A histidine on a short helix is the landmark of this site on the target, a cupin from Oxalobacteraceae. Beside it lie nonpolar side chains from neighboring strands and loops.

Target sequence: MDQALTTTSTKQEPAESGFFNVQPSREQIFDLEEHLRSMPQVEMPVTNHFSHGVYGRELLIPAGSVLTGHIHKFTNMNVLLEGEMSVSTEDGVQRVGAGFVVVSPPGTKRVAYAHTDCRWLTVHGTNETDIDAIEREFVVHTEQEYLAFRETQQLLKGE

Starting binder sequence: EESEEEEEKNFFLLLFLTVIKKFVDNLNEKGEDDISEEQREIFERFVRSFARVVFDDLEDGDILELILNLKGGRRFRLRLRLPPPK

Here is the predicted structure of the unmutated complex.
């Protein structure tokens, strides 16, 4: 790997000026996502769980997968049920195993890599059982859609 | 232990190389003539975008050349000018 890279002559530590950012920008994550969508899709089976007032979306992620998360309109809870995954967070990339729990703020956009087969659970508060209705309620697909949602929320606050 | 910056850099390098490997596998399966102009542009945008994450000595206007070795001795080449950051 190192010999194939050929361009690792620079220091490991970036300049103090902040000229270089280690984490990808939101735009860079969307560029990656667009590419991933243009490629043959890897099957990631979904199991849906319903309880009183709660919906859980369980995703099986094959080892070696690179994936991006959807933007959610509301805070949501995520649990890694099985496997080992590297996930981008506000505090940097974390390599996590089964038992990992993270609460994602509205608008979060993540990248991840599955080191093993993984089971990932996302939990939402809702009494809705129609999956399409749930998706429309909680998920947006573009930055523009998210910003439009935020603008609507500000108008409802009467600001 | 290893520095947090080094671990993050290794992760994004792994991610970048994994995406490129999957693209190579797809080219080997379908051949270059089967890749639409749109898909080529999307891949080029990704490469320009993420090269700055992976390689820390790239500057605006630099030329990035990517050469992918395919089955049968074929090569897929990209020569990309890096735009200013947005």

The binder, a minibinder, meets the site with two helices, and both touch that histidine, His35. All structures here are computer models, and all effects on binding are predicted from them, not measured. Each variant is compared with the parent, the best design so far.

## Variant 1

Say we engineer Phe23→Asn/Ile42→His into the binder. Gain, loss, or no real change?

Result: A large predicted loss. Phe23 lies against the target's His35 and Met39; Asn still reaches Met39 but meets His35 through a hydrogen bond. His42 keeps isoleucine's partners, target Glu34, His35 and Ser38. The binder shifts, loosening contacts along its first helix, perhaps because polar side chains cover this area less well.

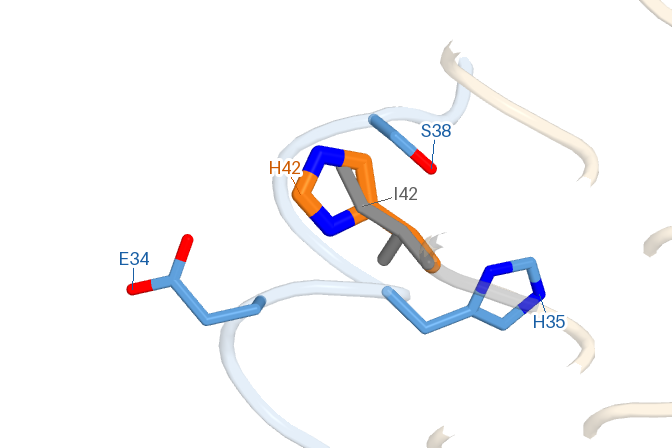
Ile42→His near Glu34, His35 and Ser38, with the old side chain gray, the new one orange and target residues blue. These views use one predicted model apiece and draw its polar contacts as dashes; the description keeps to bonds found in a majority of the models.

## Variant 2

Does Glu8→Arg/Phe50→Leu enhance binding?

Result: No, it sharply reduces predicted binding. Arg8 trades glutamate's contacts with target Val22, Gly92 and Val93, including a backbone hydrogen bond, for Phe20. Phe50 spans target Pro24, Gln28 and Leu32, whereas the smaller Leu reaches only Gln28. Either substitution could explain the binder's displacement.

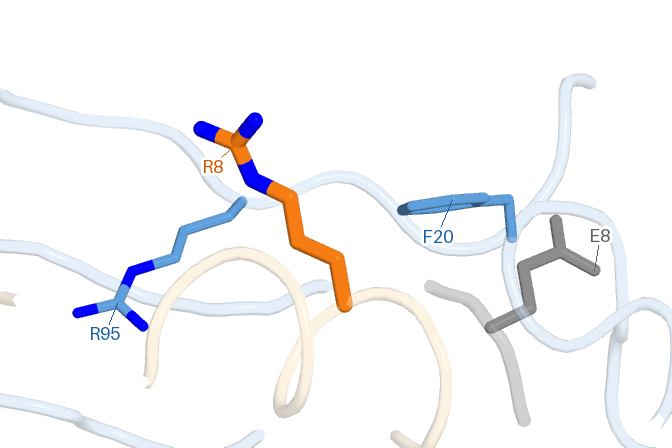
Glu8→Arg near target Phe20 and Arg95, with the parent superimposed on the new pose.

## Variant 3

Does Phe43→Ser/Phe46→Lys sacrifice binding strength?

Result: Yes, predicted strength falls steeply. Both parent rings rest on target His35, and Phe46 also touches Leu32. The variant has no reliable modelled placement, but stripping one ring and putting a charge in place of the other plausibly disrupts this packing.

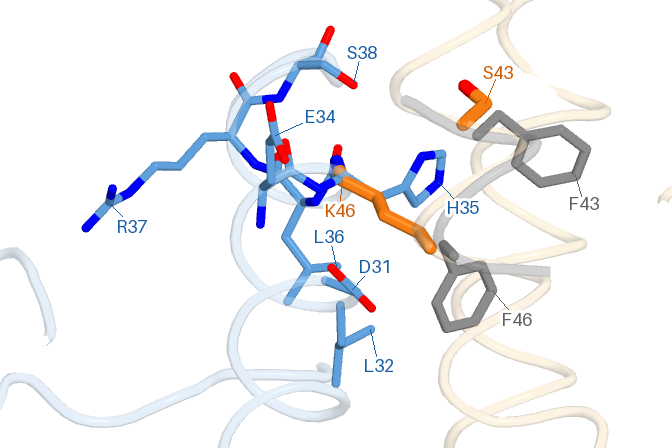
Phe43→Ser/Phe46→Lys superimposed on the parent's pose, beside target Leu32, His35 and their neighbors.

## Variant 4

For Phe46→Tyr/Asp56→Ala, which way does binding move?

Result: No directional change is predicted. Tyr46 preserves the ring's contacts with target Leu32 and His35, so a hydroxyl seems tolerated. Ala56 gives up aspartate's contact with target Phe20 at no evident cost.

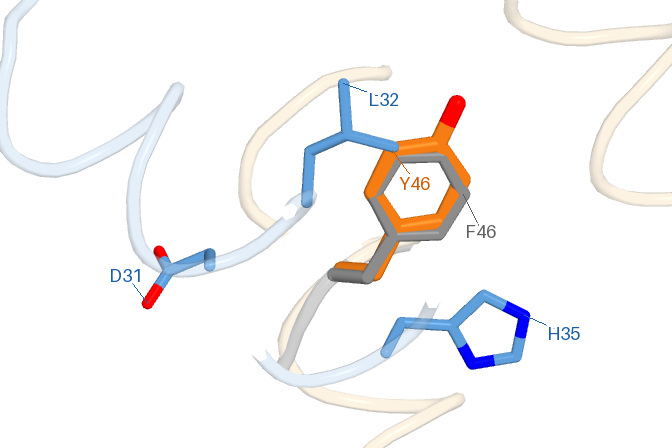
Phe46→Tyr beside target Asp31, Leu32 and His35.

## Variant 5

Would Val19→Gln/Phe50→Met make the binder better?

Result: Probably not; it looks far worse. Val19 touches target His35 and Val66; Gln hydrogen-bonds to His35 but leaves Val66. Met50 makes no consistent target contact, and the binder shifts. A second poor outcome without the ring at 50 suggests that it matters, though Gln19 may contribute.

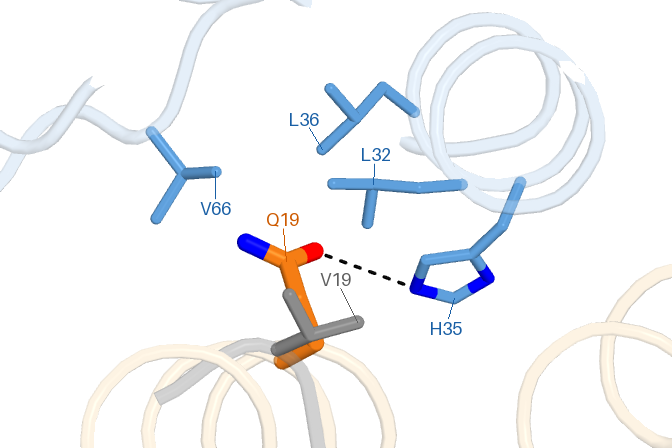
Val19→Gln among target Leu32, His35, Leu36 and Val66.

## Variant 6

Say we introduce Ile42→Ser/Arg52→Met. Gain, loss, or no real change?

Result: A large predicted loss, with no dependable bound structure. Arg52 only grazes target Phe20 and Gln28, whereas Ile42 nestles against Glu34, His35 and Ser38. Shrinking that nonpolar side chain to serine is the likelier cause.

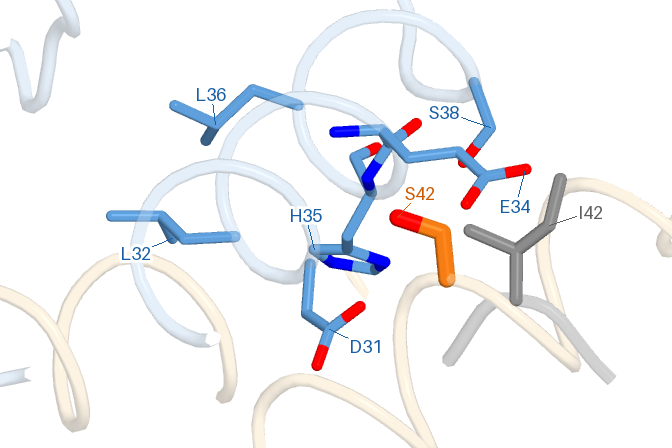
Ile42→Ser superimposed on the parent's pose, near target Glu34, His35 and Ser38.

## Variant 7

Does Val19→Gly/Ser49→Gly enhance binding?

Result: No, predicted binding is essentially unaltered. Gly19 loses valine's packing, but its backbone hydrogen-bonds to target His35. Gly49 drops serine's hydrogen bond to target Asp31 and keeps the backbone bond to Gln28. Binder Lys22 gains contact with target Met39, which may offset some of the loss.

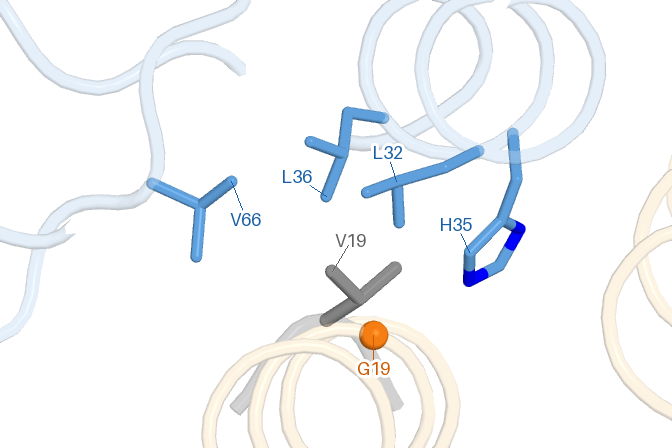
Val19→Gly among target Leu32, His35, Leu36 and Val66.

## Variant 8

Does Leu15→Val/Ile67→Thr sacrifice binding strength?

Result: No, predicted strength improves, and this variant becomes the parent. Leu15 touches target Leu32, Val66 and Val111; Val touches only Val111. The binder resettles, bringing its Glu5 to target Asn21. Binder position 67, on a strand, has no lasting target contact before or after. A smaller residue at 15 may let the helix seat better, but the contacts alone do not explain the gain.

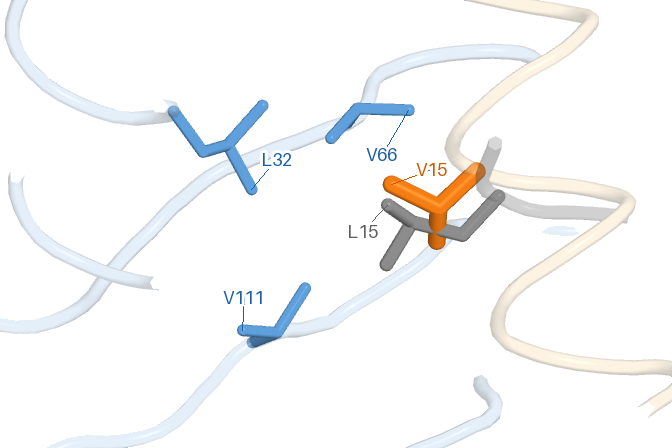
Leu15→Val beside target Leu32, Val66 and Val111.

## Variant 9

For Phe11→Tyr/Phe46→Leu, which way does binding move?

Result: Steeply downward in the prediction, with no trustworthy pose. In the parent, Phe11 lies against target Ser86, Val93, Val111 and Ala112, where a hydroxyl may not fit. Leu46 removes the ring from target Leu32 and His35. Either could be responsible.

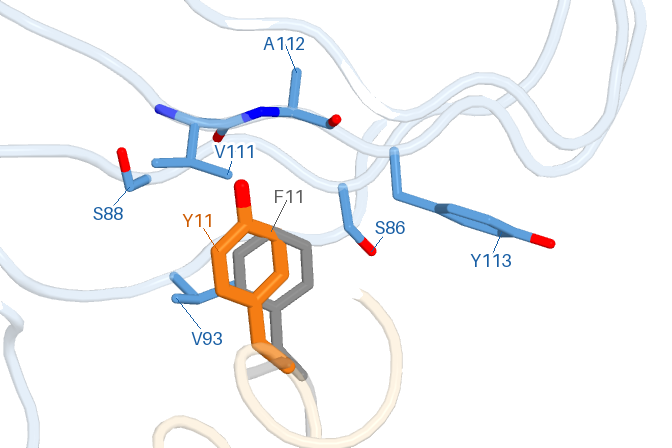
Phe11→Tyr superimposed on the parent's pose, near target Ser86, Val93, Val111 and Ala112.

## Variant 10

Would Glu5→Thr/Val15→Tyr make the binder better?

Result: Probably not; it looks much worse. Thr5 loses the hydrogen bond to target Asn21. Tyr15 leaves target Val111 for Leu32, Val66 and Tyr113, and hydrogen-bonds to the backbone of Leu67. However, binder Phe11 pulls away from target Val111 and Ala112, suggesting that the bulky ring pushes the helix out of place.

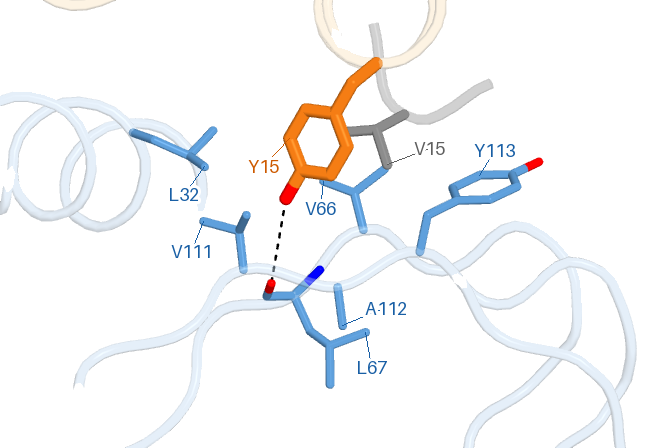
Val15→Tyr among target Leu32, Val66, Leu67, Val111, Ala112 and Tyr113.

## Variant 11

Say we build in Val15→Glu/Thr18→His. Gain, loss, or no real change?

Result: A large predicted loss, and the binder cannot be placed with confidence. Val15 sits on target Val111, and Thr18 on Val66 and Tyr113. Burying a carboxylate on this nonpolar surface is probably costly, and the larger His18 may add crowding.

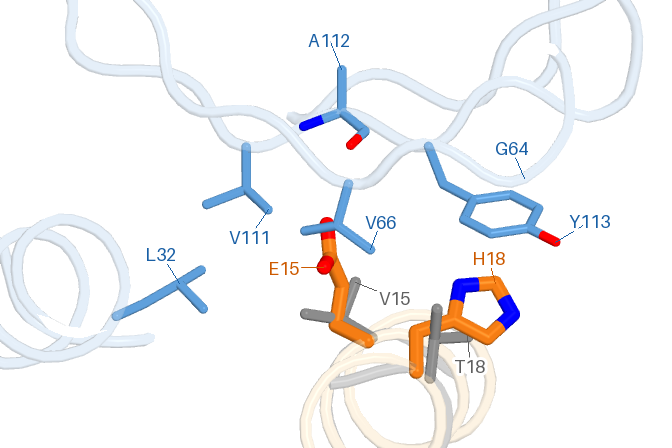
Val15→Glu/Thr18→His superimposed on the parent's pose, near target Val66, Val111 and Tyr113.

## Variant 12

Does Glu5→Asp/Arg45→Glu enhance binding?

Result: No, it reduces predicted binding. The shorter Asp5 no longer reaches target Asn21. Arg45 rests on target Asp31 and forms a salt bridge with Glu34; Glu45 instead brings a negative charge close to Asp31, making repulsion a plausible cause.

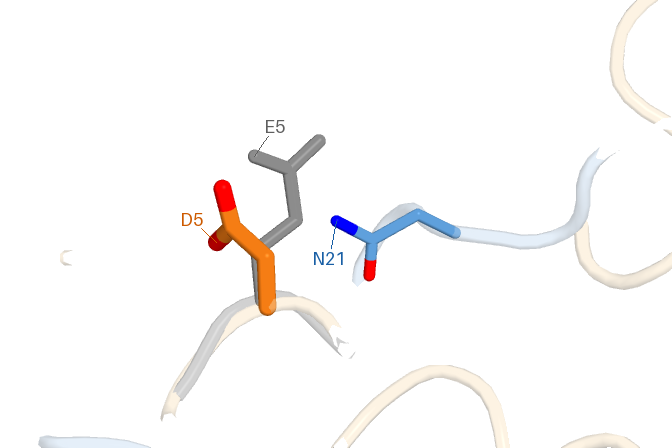
Glu5→Asp near target Asn21, with the parent superimposed on the new pose.

## Variant 13

Does Phe43→Met/Asp56→Leu sacrifice binding strength?

Result: Yes, some predicted strength is sacrificed. Met43 still touches target His35, and Leu56 finds target Phe19 where aspartate has no regular partner. But the binder shifts and its Phe23 leaves His35. The ring at 43 may help organize the packing around that histidine.

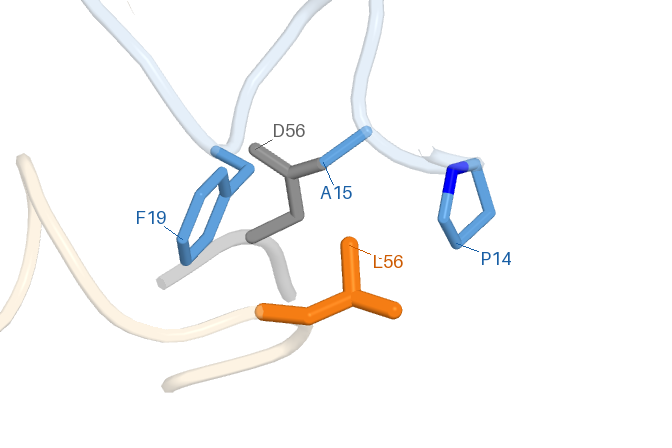
Asp56→Leu near target Pro14, Ala15 and Phe19, with the parent superimposed on the new pose.

## Variant 14

For Arg45→Gln/Asp56→Ser, which way does binding move?

Result: Neither way, by prediction. Gln45 exchanges the salt bridge to target Glu34 for a hydrogen bond to Asp31, while Ser56 merely brushes target Phe20. Binder Glu5 also slips off target Asn21 without apparent harm, which points to charge reversal as the problem in variant 12.

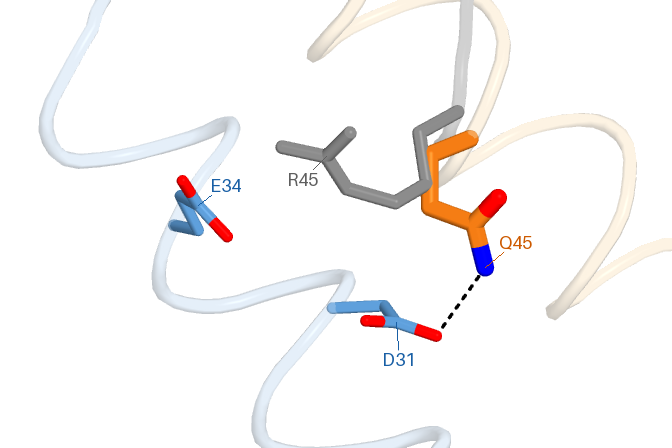
Arg45→Gln beside target Asp31 and Glu34.

## Variant 15

Would Phe12→Tyr/Phe50→Trp make the binder better?

Result: Probably, yes; predicted binding improves and both substitutions are kept. Tyr12 retains target Pro24 and Val93 and adds Val22 and Gln23. Trp50 retains target Pro24, Gln28 and Leu32 and adds a hydrogen bond to the Gln28 backbone. Binder Val15 also gains target Val66. Larger rings may cover this area more fully, though their separate contributions are unknown.

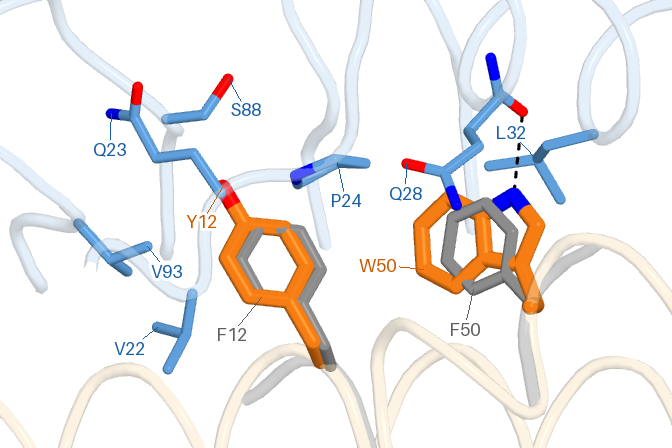
Phe12→Tyr/Phe50→Trp around target Val22, Gln23, Pro24, Gln28, Leu32 and Val93.

## What the target wants

The best design overall is variant 15, carrying Phe12→Tyr/Leu15→Val/Phe50→Trp/Ile67→Thr. It has a confidently modelled interface and is predicted to bind far better than the starting binder.

Final binder sequence: EESEEEEEKNFYLLVFLTVIKKFVDNLNEKGEDDISEEQREIFERFVRSWARVVFDDLEDGDILELTLNLKGGRRFRLRLRLPPPK

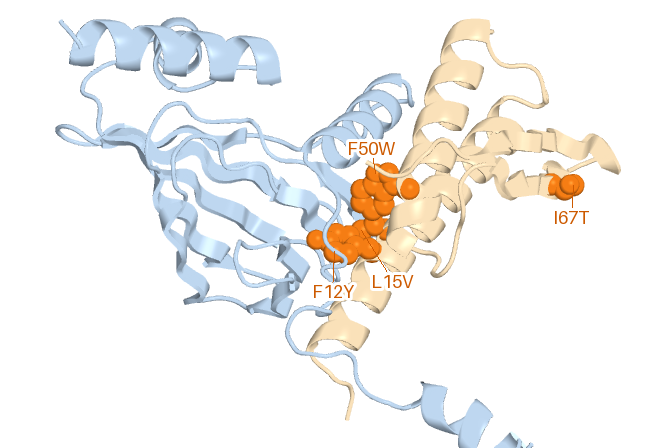
The final complex, with the target pale blue, the binder pale orange and side chains that differ from the start as orange spheres.

Since substitutions come in pairs, preferences at single positions are inferences. The predictions favor nonpolar packing around target His35, supplied by binder Phe23, Ile42, Phe43 and either Phe or Tyr at 46. Around target Pro24, they favor large rings with a hydrogen-bond donor, as in binder Tyr12 and Trp50. Against the target's strands, they favor keeping binder Phe11 and Thr18, with a small nonpolar residue at 15.

Facing target Asp31 and Glu34, binder position 45 accepts Arg or Gln. Binder positions 19 and 49 tolerate glycine together, and 56 tolerates Ala or Ser.

The predictions disfavor replacing the binder's interface rings with nonaromatic side chains, putting polar residues at 23 or 42, adding bulk or charge at 15, and placing an acid at 45.